Designing a minibinder for an ErfK/YbiS/YcfS/YnhG family protein

The site on this ErfK/YbiS/YcfS/YnhG family protein is built mostly of strands and loops, where nonpolar and charged side chains lie close together. A binder must displace water from this mixed surface without leaving buried polar groups unpartnered. All structures and outcomes here are computed predictions, untested by experiment.

Target sequence: MYLYKHNKVQSSVPISLGKNPIGTKEKEGDNKTPEGMFWISRKLCSSKYYRSLCISYPRPQDIVKAQAKGLNPGGNITIHAQPKWNADGHKDNYMLSRNWTEGCVAVTNKTMSQLWYAVREGVPVMIR

Starting binder, 63 residues: MTDEEFRALSARVRAALQRGDFRTADRLIRENIDAYLGNGAIIVNPDEDEPPTDEEALRRLRQ

Backbone model:
Amino acid sequence: MYLYKHNKVQSSVPISLGKNPIGTKEKEGDNKTPEGMFWISRKLCSSKYYRSLCISYPRPQDIVKAQAKGLNPGGNITIHAQPKWNADGHKDNYMLSRNWTEGCVAVTNKTMSQLWYAVREGVPVMIR
Amino acid sequence: MTDEEFRALSARVRAALQRGDFRTADRLIRENIDAYLGNGAIIVNPDEDEPPTDEEALRRLRQ
Repeated sequence: MYLYKHNKVQSSVPISLGKNPIGTKEKEGDNKTPEGMFWISRKLCSSKYYRSLCISYPRPQDIVKAQAKGLNPGGNITIHAQPKWNADGHKDNYMLSRNWTEGCVAVTNKTMSQLWYAVREGVPVMIR
Repeated sequence: MTDEEFRALSARVRAALQRGDFRTADRLIRENIDAYLGNGAIIVNPDEDEPPTDEEALRRLRQ
């Protein structure tokens, strides 16, 4: 994952994705991370993961696509930091070595602290 | 664009989303893409070992 600002790629940071990281999310419970163009819809200071940046999944087209298949698209997809038991980052290498979420993008608490002050609501999020 | 102007734009985007008007939200972001890129964008690229070039990053964001 990287931040694009001032017409430049600023930095690259390691991330974790959903447990089933191949392909775009189609339904609740598939453990896939959504793919496409999203944006930051909310910033949550009070979260089980230190801080969370909510993204715009499901978009209306995601809802329509899921409905066409009789599926629930799911929701509550965020870029979020670490759980409380890793608040000091002592397990960051372990957590970054695997995709462990239900579809969210997980970063270190250090990375989240940088993102929190670098991005606002409405900032685009491209998930390939 | 000033911080106040960007906040007003973001409020318009959020309002469009709340009423389910994705086309308006997408249009507002795309029409003001340079203001968003000036305030930052996030690119998630799990299959790539190296970041893209600045030009490639811009190309992806504008699709």

Each variant is made from the best design so far, the incumbent, and compared with it. Residues belong to the binder unless identified as the target's.

1. Ile42, in the binder's strand, is mutated to Glu. The starting design has no reliable placement on the target, so Ile42 has no assignable contacts. The predicted verdict is reduced binding. The variant also lacks a dependable pose, leaving the cause unclear.

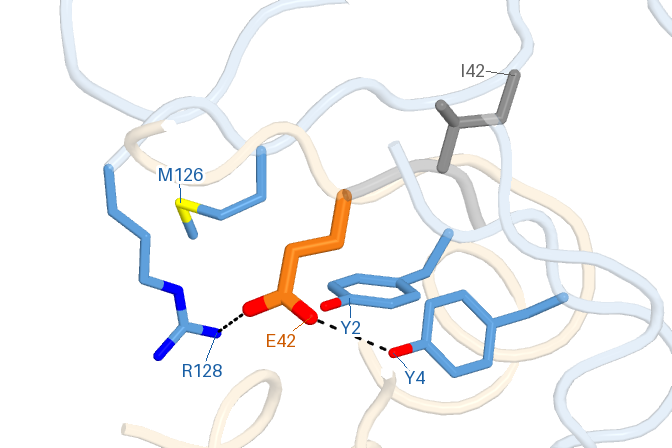
Ile42 to Glu near target Tyr2, Tyr4, Met126 and Arg128, with the old binder overlaid on the new pose (old side chain gray, new orange, target residues blue). Here and below, any dashes link polar atoms that lie close in one sampled model; only those that persist from model to model count as bonds in the text.

2. Arg14 to Ile, in the first helix, is paired with Leu58 to Lys, in the third; neither original residue has known partners. In the modelled complex, the pair reduces affinity. The binder remains unplaced, and neither mutation can be singled out.

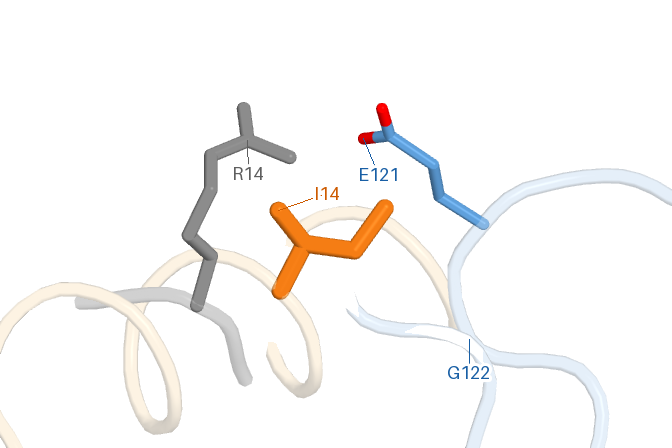
Arg14 to Ile, with target Glu121 and Gly122.

3. Val44 to Gln makes another strand position polar, again with no established contacts. Applied to the incumbent, it is predicted to disfavor binding. Glutamine generally suits strands less well than valine, but no trustworthy pose exists to test that explanation.

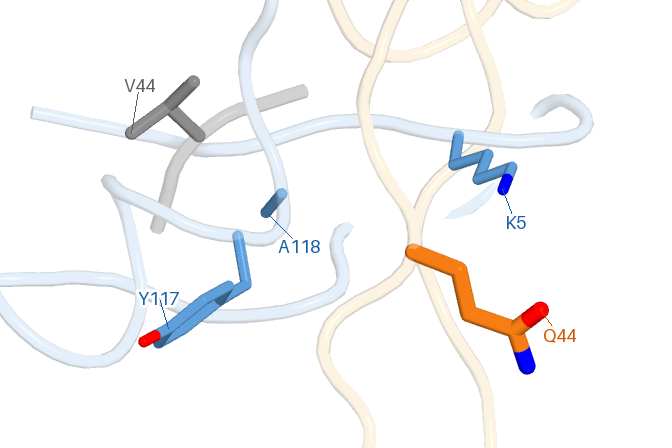
Val44 to Gln near target Lys5, Tyr117 and Ala118, with the old binder overlaid on the new pose.

4. Arg60, in the third helix and without defined partners, is mutated to Trp. The predicted effect is a large improvement, and this variant becomes the incumbent. The binder now has a credible pose, with Trp60 against target Met126 and Arg128. An indole ring can cover methionine and lie along arginine, whereas the old positive charge may have been repelled.

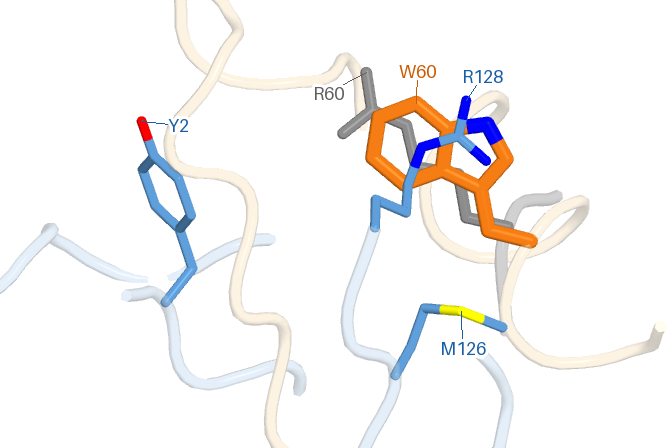
Arg60 to Trp, with target Tyr2, Met126 and Arg128.

5. Ala57 to Arg replaces a third-helix methyl group that rests on target Tyr4. In predicted binding, the variant is severely impaired. The pose becomes uncertain, probably because a long, charged side chain cannot fit where the helix approaches the ring so closely.

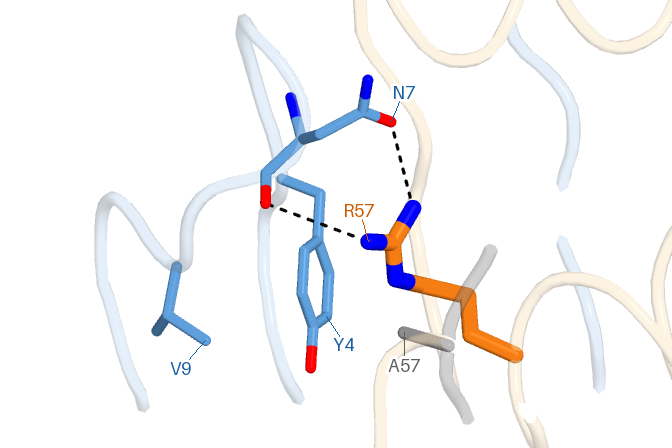
Ala57 to Arg, with target Tyr4, Asn7 and Val9.

6. Leu37 to Glu is combined with Gly40 to Leu. Leu37, in the second helix, contacts target Pro124, while Gly40, in a loop, grazes target Tyr4, Lys5, Val123 and Pro124. The pair is expected to leave the binder holding the target far less tightly. No reliable pose survives; a buried charge, a crowded turn or both could be responsible.

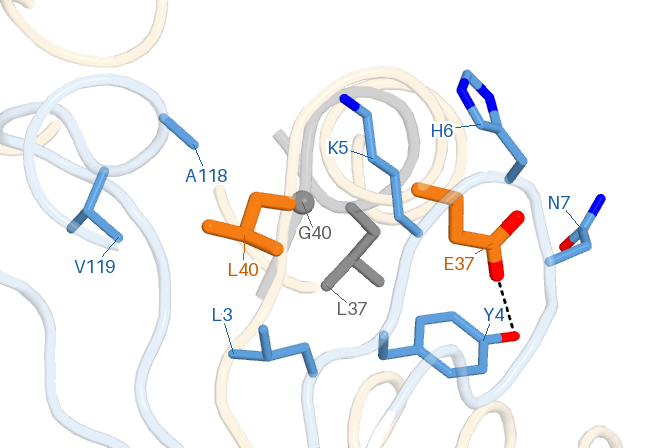
Leu37 to Glu and Gly40 to Leu, with target Leu3 through Asn7, Ala118 and Val119.

7. Tyr36 to Arg removes a second-helix ring lying on target Gly122 and Pro124. The computed verdict is reduced binding. Arg36 keeps only the proline contact, and a new salt bridge from Asp3 to target Arg120 evidently does not compensate. A flat ring probably covers the exposed backbone at glycine better.

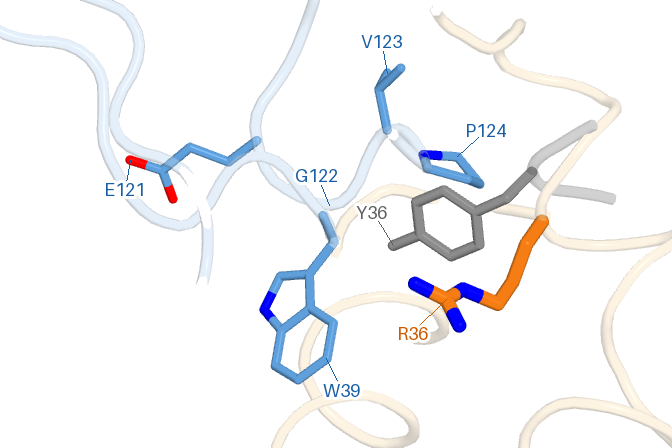
Tyr36 to Arg, with target Trp39 and Glu121 through Pro124.

8. Leu61, which meets target Tyr4 and Met37 from the third helix, is mutated to Phe. In the modelled complex this enhances affinity, and the mutation is kept. Phe61 touches target Tyr4, Pro124 and Met126, while Arg30 and Ile33 pick up target Met37. The larger ring seems to fill this nonpolar patch more completely.

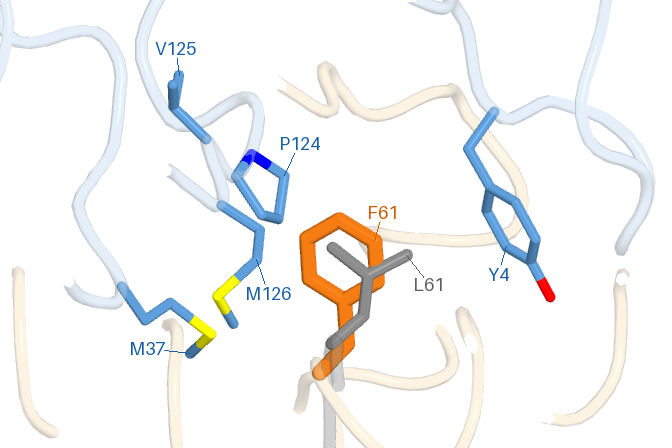
Leu61 to Phe, with target Tyr4, Met37 and Pro124 through Met126.

9. Ile43 to Met alters a strand residue that hydrogen-bonds to the backbone of target Tyr2 and packs against target Tyr2 and Tyr4. Applied to the incumbent, it is predicted to disfavor binding. The backbone bond persists, but both packing contacts disappear. Branched isoleucine presumably sits against the two rings more firmly than flexible methionine.

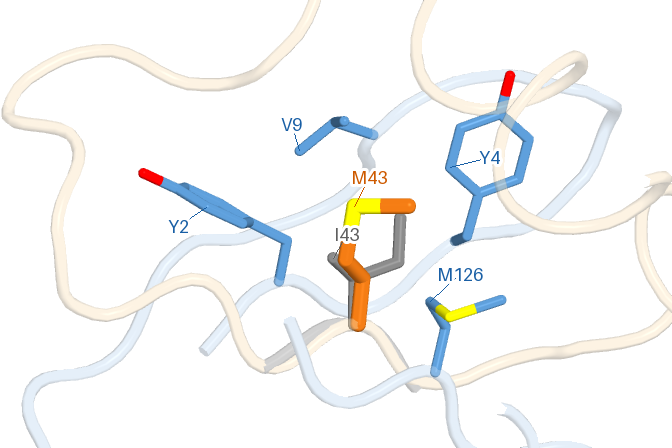
Ile43 to Met, with target Tyr2, Tyr4, Val9 and Met126.

10. Phe22, a second-helix residue leaning on target Trp39, is mutated to Met. The model indicates a probable improvement, so Met22 is carried forward. It retains the tryptophan contact and adds target Ser56, while Arg23 reaches target Pro60. Here flexibility may help, letting the side chain follow a surface that a rigid ring cannot.

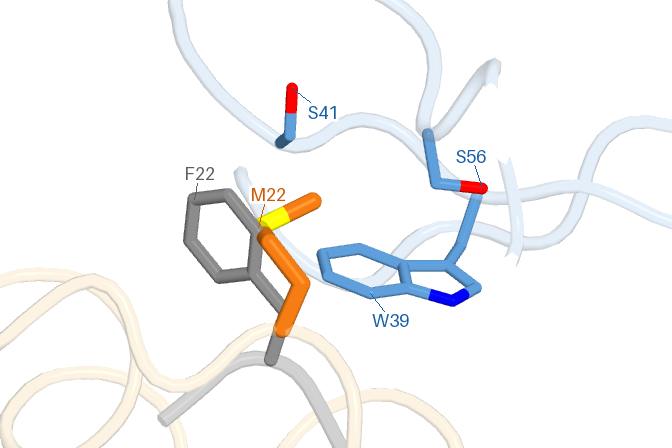
Phe22 to Met, with target Trp39, Ser41 and Ser56.

11. Phe61 to Tyr adds a hydroxyl to the ring contacting target Tyr4, Pro124 and Met126. Predicted binding is greatly impaired. The binder loses its defined placement, suggesting that the hydroxyl finds either no room or no hydrogen-bond partner.

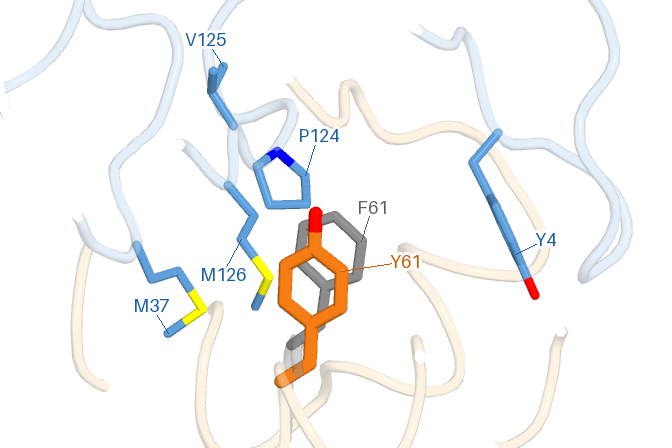
Phe61 to Tyr, with target Tyr4, Met37 and Pro124 through Met126.

12. Arg30 is mutated to Tyr. This second-helix arginine packs against target Met37, hydrogen-bonds to its backbone and lies near the like charge of target Arg59. The variant is expected to bind about as tightly, and the incumbent stays. Tyr30 reproduces both methionine interactions. Any relief from repulsion may be offset by Glu- or Asp-mediated packing nearby, since Asp26 stops packing on target Trp39.

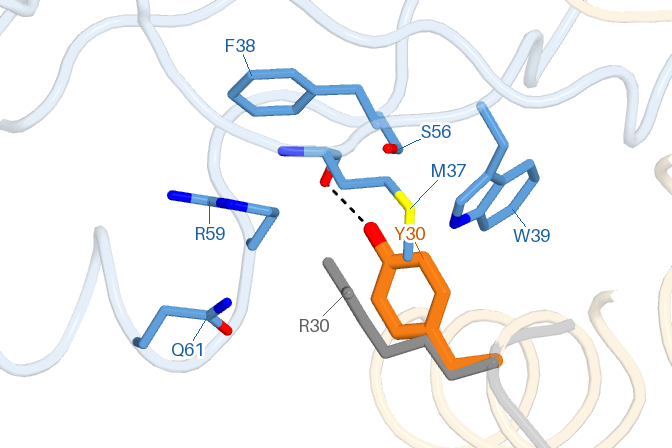
Arg30 to Tyr, with target Met37, Trp39, Ser56, Arg59 and Gln61.

13. Phe61 to Arg puts a charge in place of the ring touching target Tyr4, Pro124 and Met126. The predicted verdict is sharply reduced binding, with no dependable pose. Taken with the leucine and tyrosine variants, this suggests that the position needs a wholly nonpolar side chain.

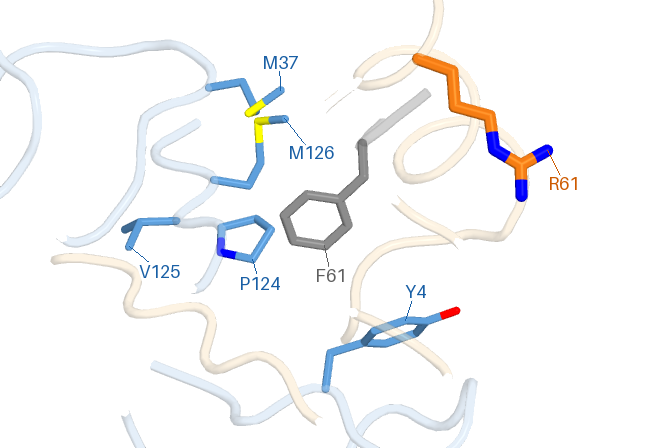
Phe61 to Arg near target Tyr4, Met37, Pro124 and Met126, with the variant overlaid on the earlier design's pose.

14. Leu17 to Ala shortens a first-helix side chain that contacts target Trp39. In the modelled complex the change is roughly affinity-neutral, and Leu17 is retained. Alanine still reaches the tryptophan, so the extra carbons apparently contribute little.

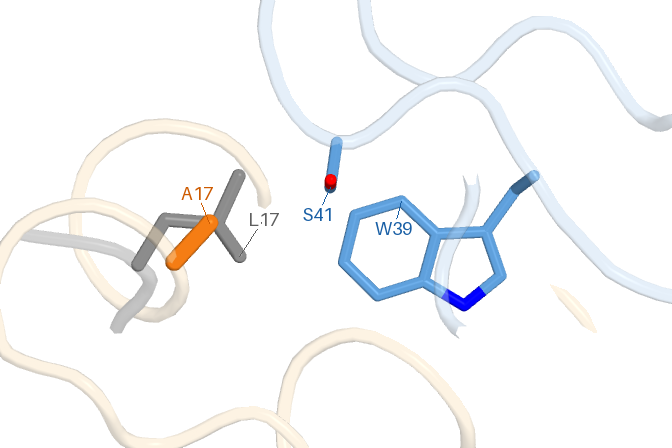
Leu17 to Ala, with target Trp39 and Ser41.

15. Tyr36 to Leu substitutes an aliphatic group for the ring on target Gly122 and Pro124. Applied to the incumbent, it disfavors binding in the prediction. Like arginine, leucine keeps the proline and loses the glycine, which implies that ring shape matters here and hydrophobicity alone is insufficient.

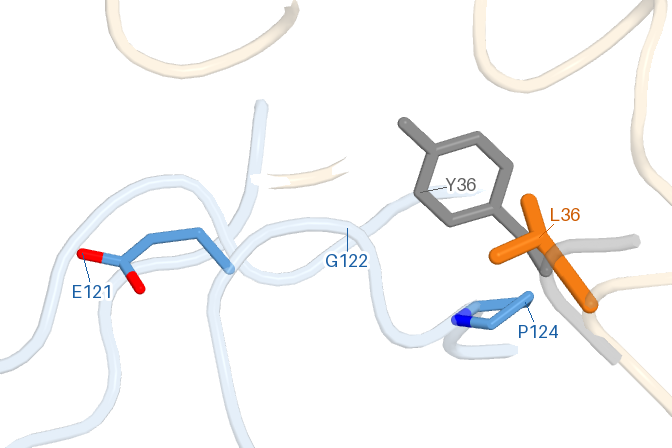
Tyr36 to Leu, with target Glu121, Gly122 and Pro124.

16. Ala41 is mutated to Thr. This strand alanine hydrogen-bonds to the backbone of target Tyr4 and packs against target Tyr4 and Pro124. The predicted effect is a large impairment. Thr41 keeps the backbone bond and proline contact but no longer packs on the tyrosine, and Asp26 and Arg30 lose their hydrogen bonds to the target. A branched, polar group in this narrow space probably shifts the binder.

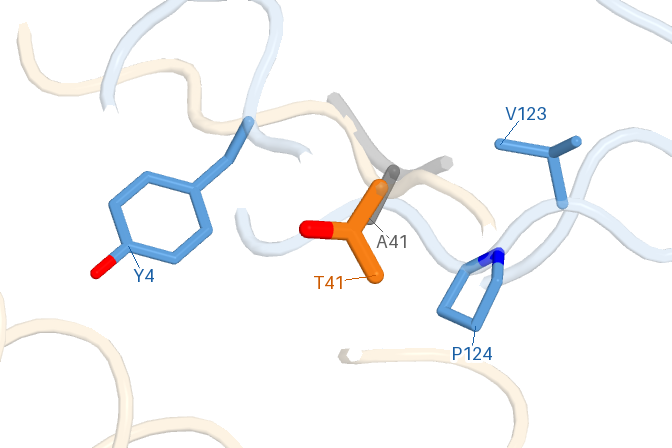
Ala41 to Thr, with target Tyr4, Val123 and Pro124.

17. Asp26 to Glu accompanies Pro46 to Glu. Asp26, in the second helix, packs against and hydrogen-bonds to target Trp39; Pro46, in the loop after the strand, touches target Leu17. Predicted binding is improved, and both mutations are kept. Glu26 still packs on the tryptophan but now bonds to target Gln61. Glu46 contacts target Leu17, Glu35, Ile127 and Arg128 and forms a backbone hydrogen bond with that arginine. Longer reach at 26, or the backbone NH that proline lacks at 46, may outweigh repulsion from target Glu35, but the contributions cannot be separated.

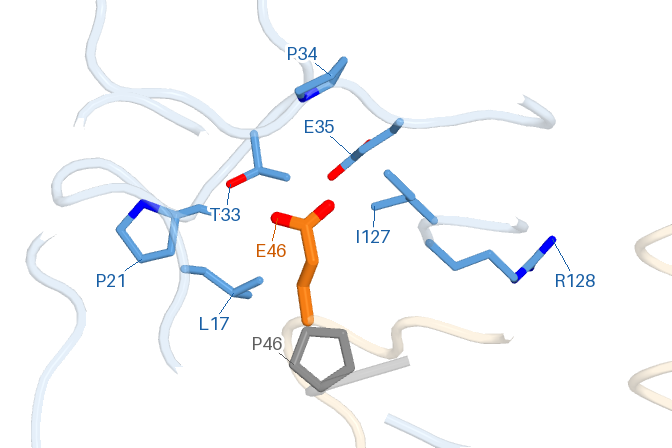
Pro46 to Glu, with target Leu17, Glu35, Ile127 and Arg128.

18. Ile29, which meets target Trp39 and Gly122 from the second helix, is mutated to its isomer Leu. The binder is expected to hold the target far less tightly. Leu29 touches the same two residues, and gains elsewhere accompany the losses, so the contacts do not explain the drop.

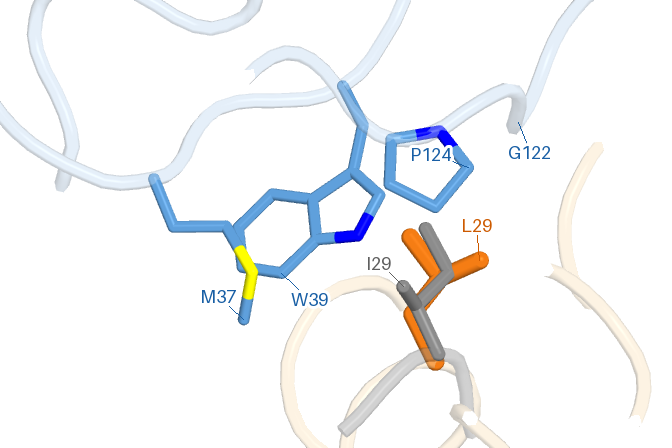
Ile29 to Leu, with target Met37, Trp39, Gly122 and Pro124.

19. Ile43 to Thr is paired with Gln63 to Ser. Ile43 lies against target Tyr2 and Tyr4, while the terminal Gln63 only brushes target Arg128. The computed verdict is greatly reduced binding. Thr43 keeps its backbone bond and packing on target Tyr4 but loses packing on target Tyr2, and Ser63 makes no stable contact. The methionine variant makes position 43 the likelier cause, though this is unproven.

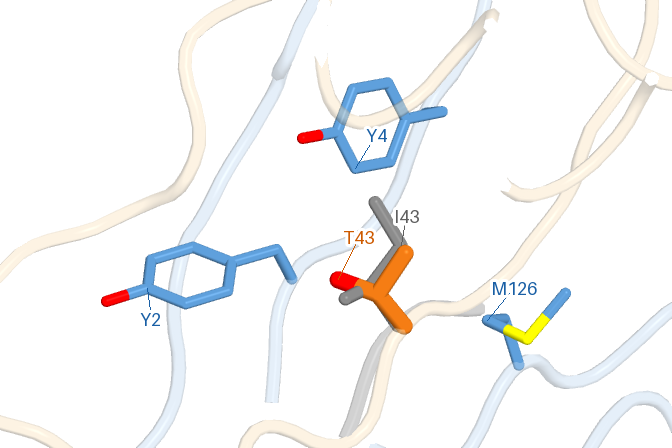
Ile43 to Thr, with target Tyr2, Tyr4 and Met126.

The best design is variant 17, carrying Phe22 to Met, Asp26 to Glu, Pro46 to Glu, Arg60 to Trp and Leu61 to Phe. It has a confidently modelled interface and is predicted to bind far better than the start.

Final binder: MTDEEFRALSARVRAALQRGDMRTAERLIRENIDAYLGNGAIIVNEDEDEPPTDEEALRWFRQ

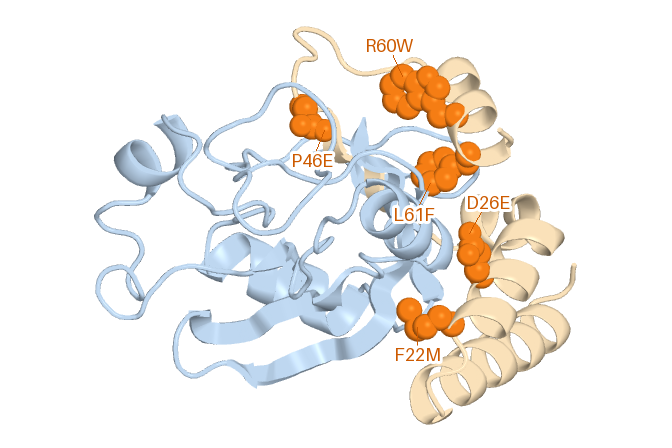
The final complex, with the target pale blue, the binder pale orange and side chains that differ from the start as orange spheres.

The predictions favor a binder strand that pairs with two target strands: Ala41 and Ile43 bond to the backbone of target Tyr4 and Tyr2, while Ile42, Val44 and Glu46 bond to that of target Pro124, Met126 and Arg128. Positions 42 to 44 suit branched, nonpolar side chains, with Ile42 against target Ile79, Val119, Val123 and Val125, and Val44 against target Val105 and Ile127.

Around this strand, the models favor tryptophan at 60 and phenylalanine at 61 over target Met126, tyrosine at 36 over target Gly122 and Pro124, and Met22 and Ile29 against target Trp39. Glutamates at 26 and 46 are supported only as a pair, and positions 17 and 30 allow some latitude. The predictions argue against enlarging Ala41 or Ala57 beside target Tyr4, placing a hydroxyl or charge at 61, removing the ring at 36, and assuming that leucine can stand in for isoleucine at 29.